The target is the pre-tape measure chaperone protein.

Target sequence: MTDKIKIDMLDLFSTDRESEEAGVWIYLDEAEQTGFKIRALGAKAVLDLREELTKKYQSLIRAGGKLPDEKVEEINLKVIAGGVLADWKGIIVGGEEIPYSAEAAYTVLSNPKLGKMSAFIAQHSMDAQNYRDDAREDAAKN

Starting binder sequence: SRPPIDRAFLERLLAALARGDLERVARFAADVRSPDEVYRLIPLFGELVRESGDATSPAGQKLQVARFPFATLLLVRFRGEARQ

The two are predicted to dock like this:
């Protein structure tokens, strides 16, 4: 036992592709009543949505034109709200619980007082540790 | 040949982003050659923002989140190139 340790390449290097695409729950509380279901940065749903939202500006961009800063921010928040977020639970704003939808999430994340919320969601989508095969079990215990 | 994608590259990219120098940001984006380089850059970008001493300010938080649009636009580009 002590003189034989096998390293399985899947244990060492694999990510859970299904959790990347469906999202993983990231909770704000131990009771798991408040949280976000967050897809990985490179998930198909995330990249599809960014491509869709930028498609009509490709000619302008290739010509060296600029999108206004407000439009750049709008597109980024829409990608976070509808692509990165797959779901949420227990989200209360101003005393009202708001069910998840891409439109509701965009409205909430567009609130200038809640800028740290979109940053939190984007940060977790960029953390590959969240999507390793054993990450969900470890995150629940920590 | 293209300059290496390393810490000095990221420091110049961060400075361009902080100034809003979009032409220079676009030139930096053109130097990224693969999806693997995107995934390698993400944690380095975050470390450089924190080391600037500005990571907790509204501006520092905006720069940390800037990794997201930078990375996803590049990944969309590489996905489109792979489909050709």
């Amino acid at each position: 036992m002590t003189d034989k340790i096998k390293i399985d390449m899947l244990d060492l290097f694999s990510t859970d592709r299904e959790s990347e695409e469906a999202g993983v729950w990231i909770y704000l509380d131990e009771a798991e009543q408040t949280g976000f279901k967050i897809r990985a940065l490179g998930a198909k749903a995330v990249l599809d949505l960014r491509e869709e939202l930028t498609k009509k500006y490709q000619s302008l961009i290739r010509a060296g034109g600029k999108l206004p800063d407000e439009k750049v921010e709008e597109i980024n928040l829409k990608v976070i709200a509808g692509g990165v977020l797959a779901d949420w639970k227990g989200i209360i704003v101003g005393g009202e619980e708001i069910p998840y939808s891409a439109e509701a999430a965009y409205t909430v994340l567009s609130n200038p007082k809640l800028g740290k919320m979109s940053a939190f969601i984007a940060q977790h989508s960029m953390d590959a540790q969240n999507y390793r095969d054993d990450a969900r079990e470890d995150a629940a215990k920590n | 040949s293209r300059p290496p994608i390393d810490r000095a590259f990221l420091e110049r990219l961060l400075a361009a982003l902080a100034r809003g120098d979009l032409e220079r940001v676009a030139r930096f984006a053109a130097d990224v050659r693969s999806p693997d380089e995107v995934y390698r850059l993400i944690p380095l970008f975050g470390e450089l923002v924190r080391e600037s001493g500005d990571a907790t300010s509204p501006a520092g938080q905006k720069l940390q989140v800037a990794r997201f649009p930078f990375a996803t636009l590049l990944l969309v580009r590489f996905r489109g190139e792979a489909r050709q």

Every structure and every effect on binding described here is a computed prediction, not a measurement.

Step 1. With Pro69Trp in place in the binder, predicted binding falls. Pro69 sits in helix 4 and rests against target Asn76, whereas the tryptophan variant cannot be placed on the target with confidence. The indole ring may be too bulky for this spot. The starting design remains the parent, the best design so far and the one that receives the next mutation.

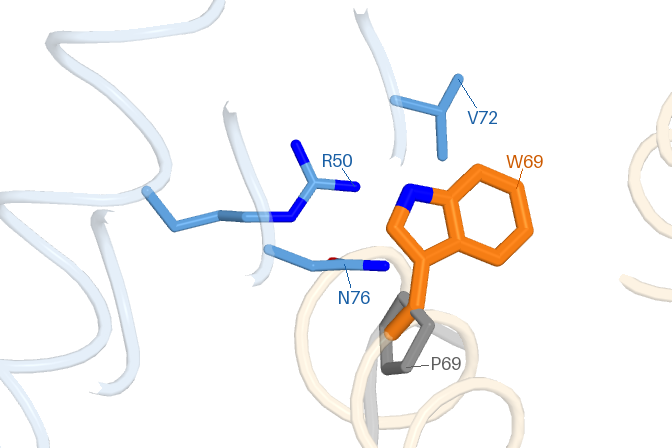
Pro69Trp near target Arg50, Val72 and Asn76, with the old side chain in gray, the new one in orange and target residues in blue. The close-ups each come from a single predicted structure, whose polar contacts are dashed; a bond that most other predictions lack is treated as absent in the text.

Step 2. The Leu75Asp variant versus the parent: the variant is predicted to bind far more weakly. Leu75, in helix 4, lies against target Leu41 and Leu47, and with aspartate there is no reliable bound arrangement. A carboxylate is costly to strip of water, and these hydrophobic neighbours probably offer it nothing in return. Leu75 stays.

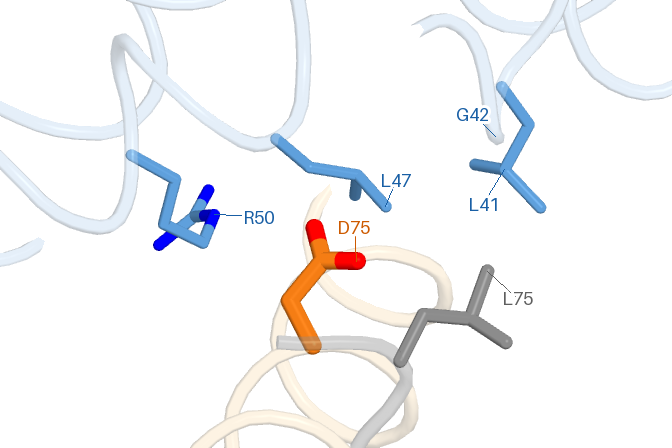
Leu75Asp laid onto the parent's pose, with target Leu41, Gly42, Leu47 and Arg50.

Step 3. The mutation under evaluation is Arg79Met, and the result is modelled as a much looser binder than the parent. Binder Arg79, in helix 4, leans on target Leu47 and forms salt bridges with target Asp48 and Glu51. The variant has no trustworthy placement. Methionine is long and flexible but uncharged, which suggests that the arginine's positive charge matters. The parent is unchanged.

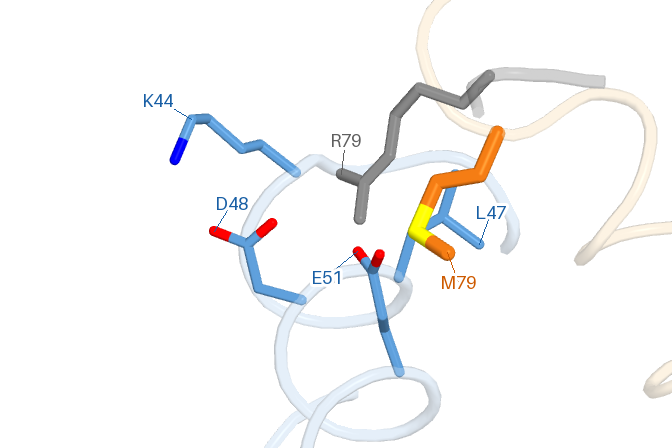
Arg79Met laid onto the parent's pose, with target Lys44, Leu47, Asp48 and Glu51.

Step 4. Arg79Glu is predicted to be highly detrimental to binding relative to the parent. Again, no dependable complex emerges. Glutamate cannot replace the arginine's salt bridges, and its negative charge would probably be repelled by target Asp48 and Glu51. The mutation is dropped.

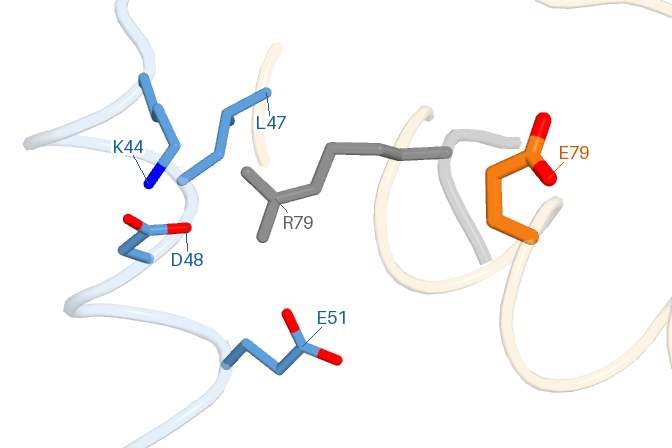
Arg79Glu superimposed on the parent's pose, beside target Lys44, Leu47, Asp48 and Glu51.

Step 5. With Leu22Ser in place, computed binding rises. Leu22, in helix 2, only grazes Lys66 in a target loop, while serine forms a hydrogen bond to it. Elsewhere, binder Ala71 loses its contact with target Leu41. A small hydroxyl side chain plausibly suits the charged lysine better than a hydrophobic one does. This variant becomes the parent.

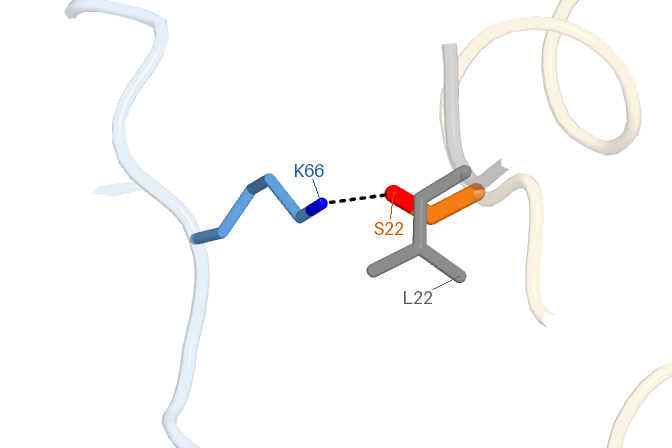
Leu22Ser beside target Lys66.

Step 6. The Leu73Ser variant against the parent: the variant is predicted to bind more tightly. Leu73, in helix 4, presses on target Arg50, which the serine hardly reaches. Packing between binder Ile42 and target Met126, also seen in the starting design, reappears. The benefit may come from giving the charged target arginine more room and a more polar neighbour. Ser73 is carried forward.

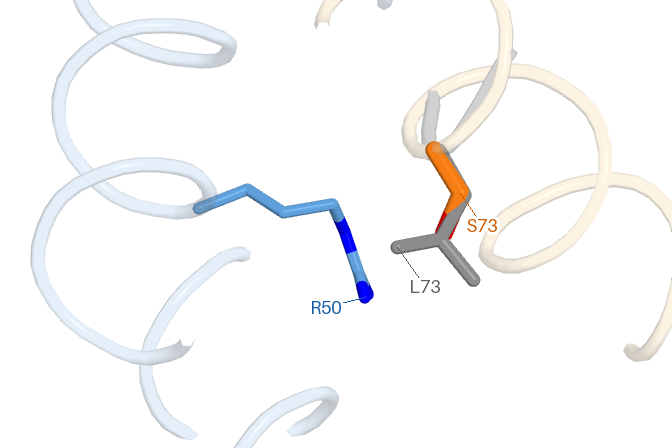
Leu73Ser beside target Arg50.

Step 7. Here Arg79Ile is evaluated, and the resulting binder is expected to be far looser than the parent. How it would sit on the target is uncertain. Isoleucine could in principle lie against target Leu47, but it cannot pair with target Asp48 and Glu51 as arginine does. As with methionine and glutamate, the missing positive charge is the likely cause. Arg79 is retained.

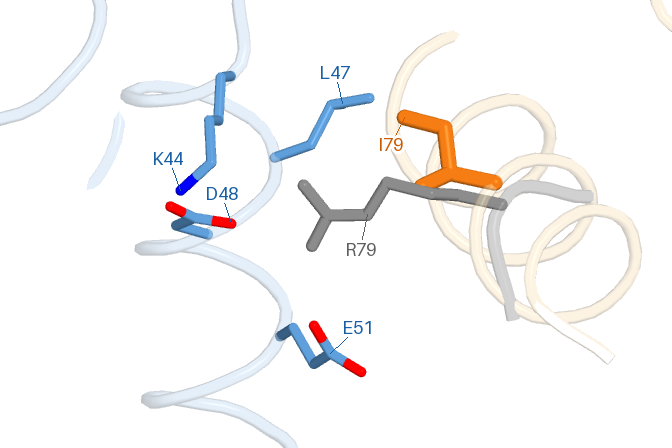
Arg79Ile overlaid on the parent's pose, with target Lys44, Leu47, Asp48 and Glu51.

Step 8. Relative to the parent, Phe68Tyr is predicted to be strongly detrimental to binding. Phe68, in helix 4, nestles among target Leu41, Val79, Ile80, Val84, Ala122 and Met126. Tyrosine keeps most of these neighbours, losing Ala122 and gaining Val46. So modest a shift does not explain the size of the drop, but burying a hydroxyl in a hydrophobic pocket without a hydrogen-bond partner could. Phe68 stays.

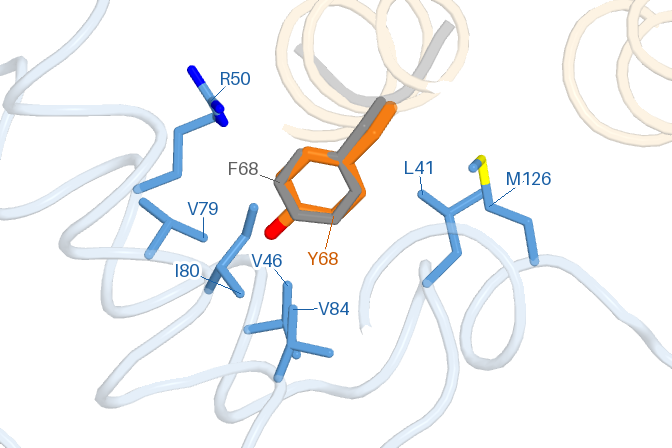
Phe68Tyr among target Leu41, Val46, Arg50, Val79, Ile80, Val84 and Met126.

Step 9. With Pro69Gly in place, modelled binding rises. In this parent the proline only brushes target Arg50 and Asn76, and glycine does the same. The differences lie further along helix 4: binder Gln61 gains packing against target Gly115 and Lys116 and a hydrogen bond to the Lys116 backbone, while binder Val65 loses contact with target Ala119. Proline lacks a backbone amide hydrogen and tends to distort helices, so removing it may let helix 4 settle better on the target. The Gly69 variant is the new parent.

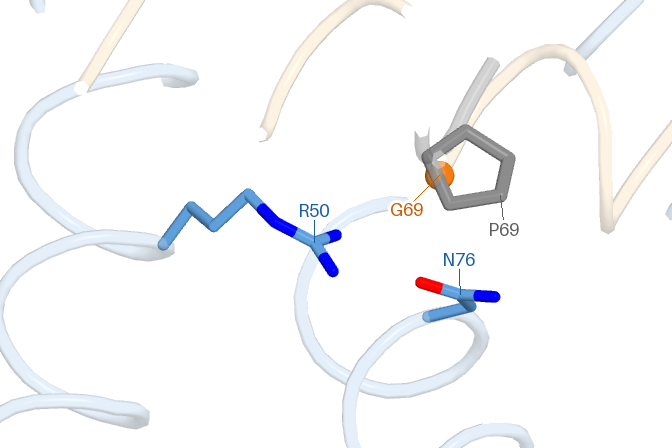
Pro69Gly near target Arg50 and Asn76.

Step 10. The Gly69Gln variant versus the parent: they are predicted to bind about equally. Glutamine reaches target Asn76, packing against it and forming a hydrogen bond where glycine makes scant contact. However, binder Lys62 loses a salt bridge with target Glu73, and binder Val65 comes away from target Ile80 and Ser118. The gains and losses may cancel. The tie also suggests that the previous step owes more to removing proline than to glycine itself. Gly69 remains.

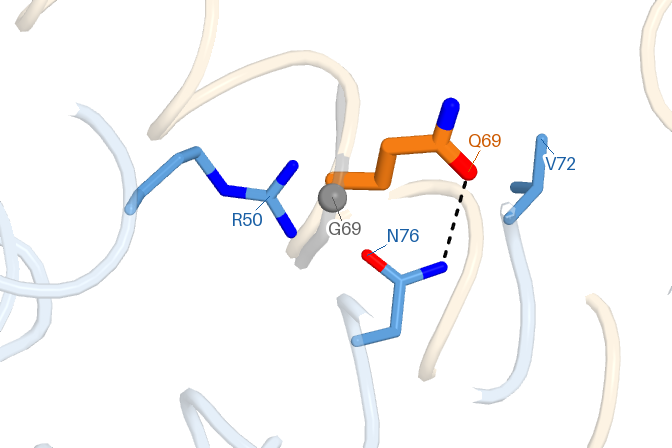
Gly69Gln near target Arg50, Val72 and Asn76.

Step 11. Under evaluation is Glu23Lys, and the result is computed to be about as tight a binder as the parent. Glu23, in helix 2, skims target Lys66, and the lysine replacing it makes no lasting contact with the target. The position seems too peripheral for even a charge reversal to matter. The parent keeps Glu23.

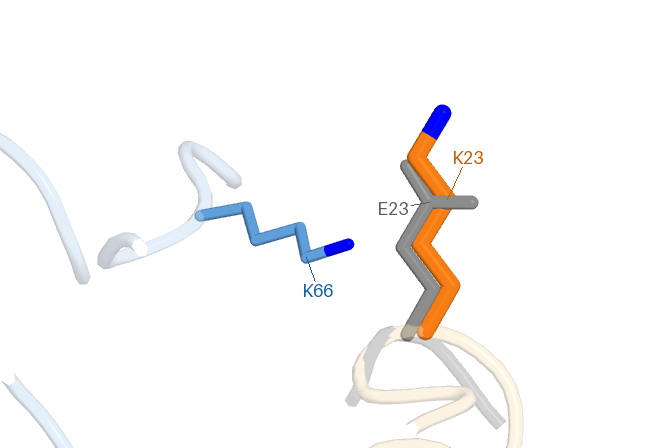
Glu23Lys with target Lys66.

Step 12. Arg67Phe is predicted to benefit binding relative to the parent. Arg67, in helix 4, has a hydrogen bond to target Gln123 in the starting design, but in this parent it only lies against target Met126. Phenylalanine keeps that contact, and binder Phe45, in helix 3, now joins it on Met126. Aromatic rings pair well with methionine, so a fuller hydrophobic enclosure is a reasonable explanation. Phe67 is carried forward.

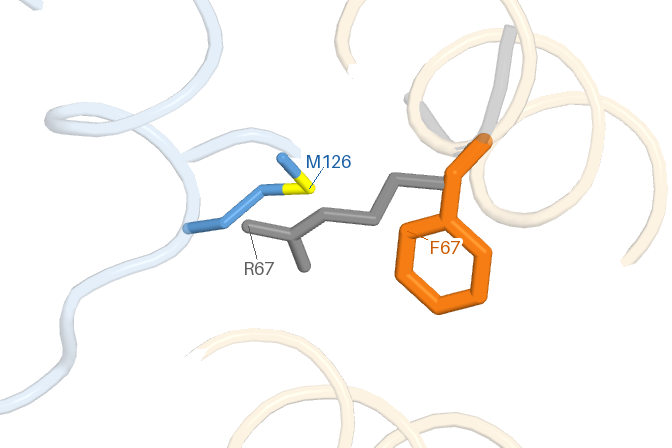
Arg67Phe beside target Met126.

Step 13. With Gln64Leu in place, predicted binding stays about level. Gln64, in helix 4, contacts target Ala119, and leucine extends this to target Ala122, Gln123 and Met126. The wider footprint brings no clear advantage, and the contacts do not show why. Gln64 is kept.

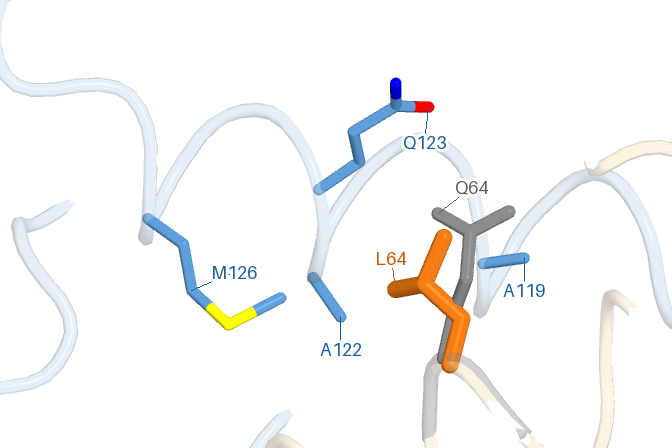
Gln64Leu with target Ala119, Ala122, Gln123 and Met126.

Step 14. The Val65Ser variant compared with the parent: the variant is expected to bind more weakly. Val65, in helix 4, sits against target Ile80 and Ser118. Serine trades that packing for a backbone-mediated hydrogen bond with target Asn76. Binder Gln64 also loses target Ala119, and binder Phe68 loses target Ala122. The branched, nonpolar valine probably helps seat this whole stretch of helix, and it stays.

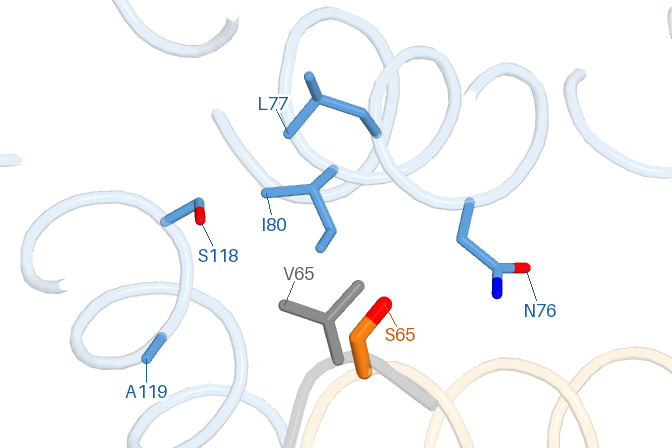
Val65Ser among target Asn76, Leu77, Ile80, Ser118 and Ala119.

Step 15. The mutation tested is Gln61Trp, and the resulting binder is modelled as roughly as tight as the parent. At this helix 4 position, both side chains lie across target Gly115, Lys116 and Ala119. The larger ring finds no new partner, which may be why it adds nothing. The parent is unchanged.

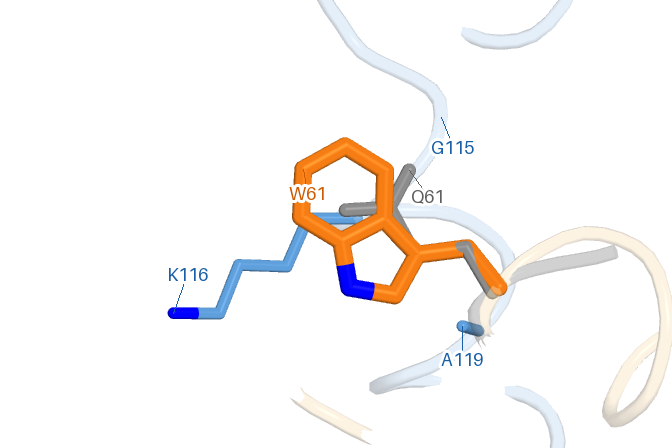
Gln61Trp beside target Gly115, Lys116 and Ala119.

Step 16. Thr56Tyr is predicted to be about neutral for binding relative to the parent. Thr56, in a binder loop, scarcely meets target Lys116. Tyrosine stretches over target Lys116, Ala119 and Phe120 and forms a hydrogen bond to target Gln123. These added contacts do not account for the tie, though the cost of ordering a loop might offset them. Thr56 is retained.

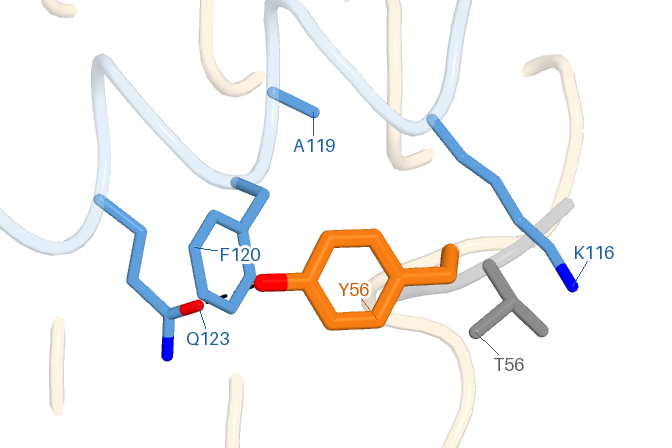
Thr56Tyr with target Lys116, Ala119, Phe120 and Gln123.

The best design overall is the variant from step 12, which carries Leu22Ser, Arg67Phe, Pro69Gly and Leu73Ser. It is predicted to bind far better than the starting design, and its interface is modelled with confidence.

Final binder sequence: SRPPIDRAFLERLLAALARGDSERVARFAADVRSPDEVYRLIPLFGELVRESGDATSPAGQKLQVAFFGFATSLLVRFRGEARQ

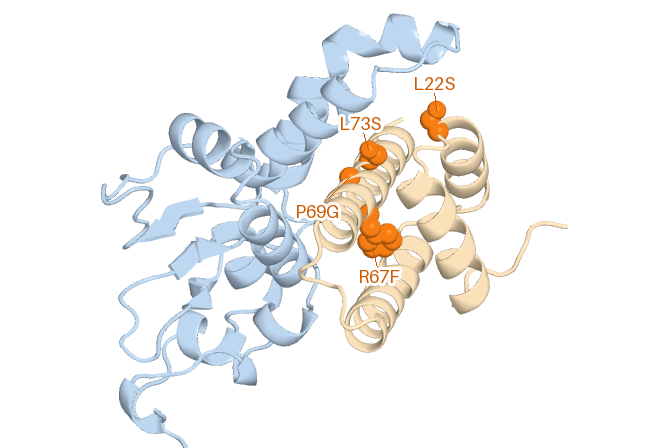
The whole final complex, with the target in pale blue, the binder in pale orange and the side chains that differ from the start as orange spheres.

For this target, the predictions favor a binder whose helix 4 carries most of the interface, with a hydrophobic face that leads to a positively charged end. Binder position 68 is best as phenylalanine, filling the pocket lined by target Leu41, Val79, Ile80, Val84, Ala122 and Met126. Nonpolar side chains are also preferred at binder Leu75, against target Leu41 and Leu47, and at binder Val65, against target Ile80 and Ser118. Binder Phe67 suits target Met126, which it surrounds together with Ile42 and Phe45 from binder helix 3. Binder position 79 favors arginine, whose charge pairs with target Asp48 and Glu51. Binder Thr72, Val76 and Arg83 add contacts around target Leu47, Arg50 and Glu51, although no mutation tests them.

Beside the target's basic residues, the predictions prefer serine to leucine at binder positions 22 and 73. In the final complex Ser73 forms a hydrogen bond to target Arg50, while the earlier bond from Ser22 to target Lys66 is not among the contacts. Binder position 69 does about equally well with glycine or glutamine.

The predictions argue against proline or tryptophan at binder position 69, an added hydroxyl at 68, serine at 65, aspartate at 75, and uncharged or acidic replacements at 79. Larger or more hydrophobic side chains at binder positions 56, 61 and 64, like a charge reversal at 23, are tolerated but bring no predicted gain, even where they touch more of the target.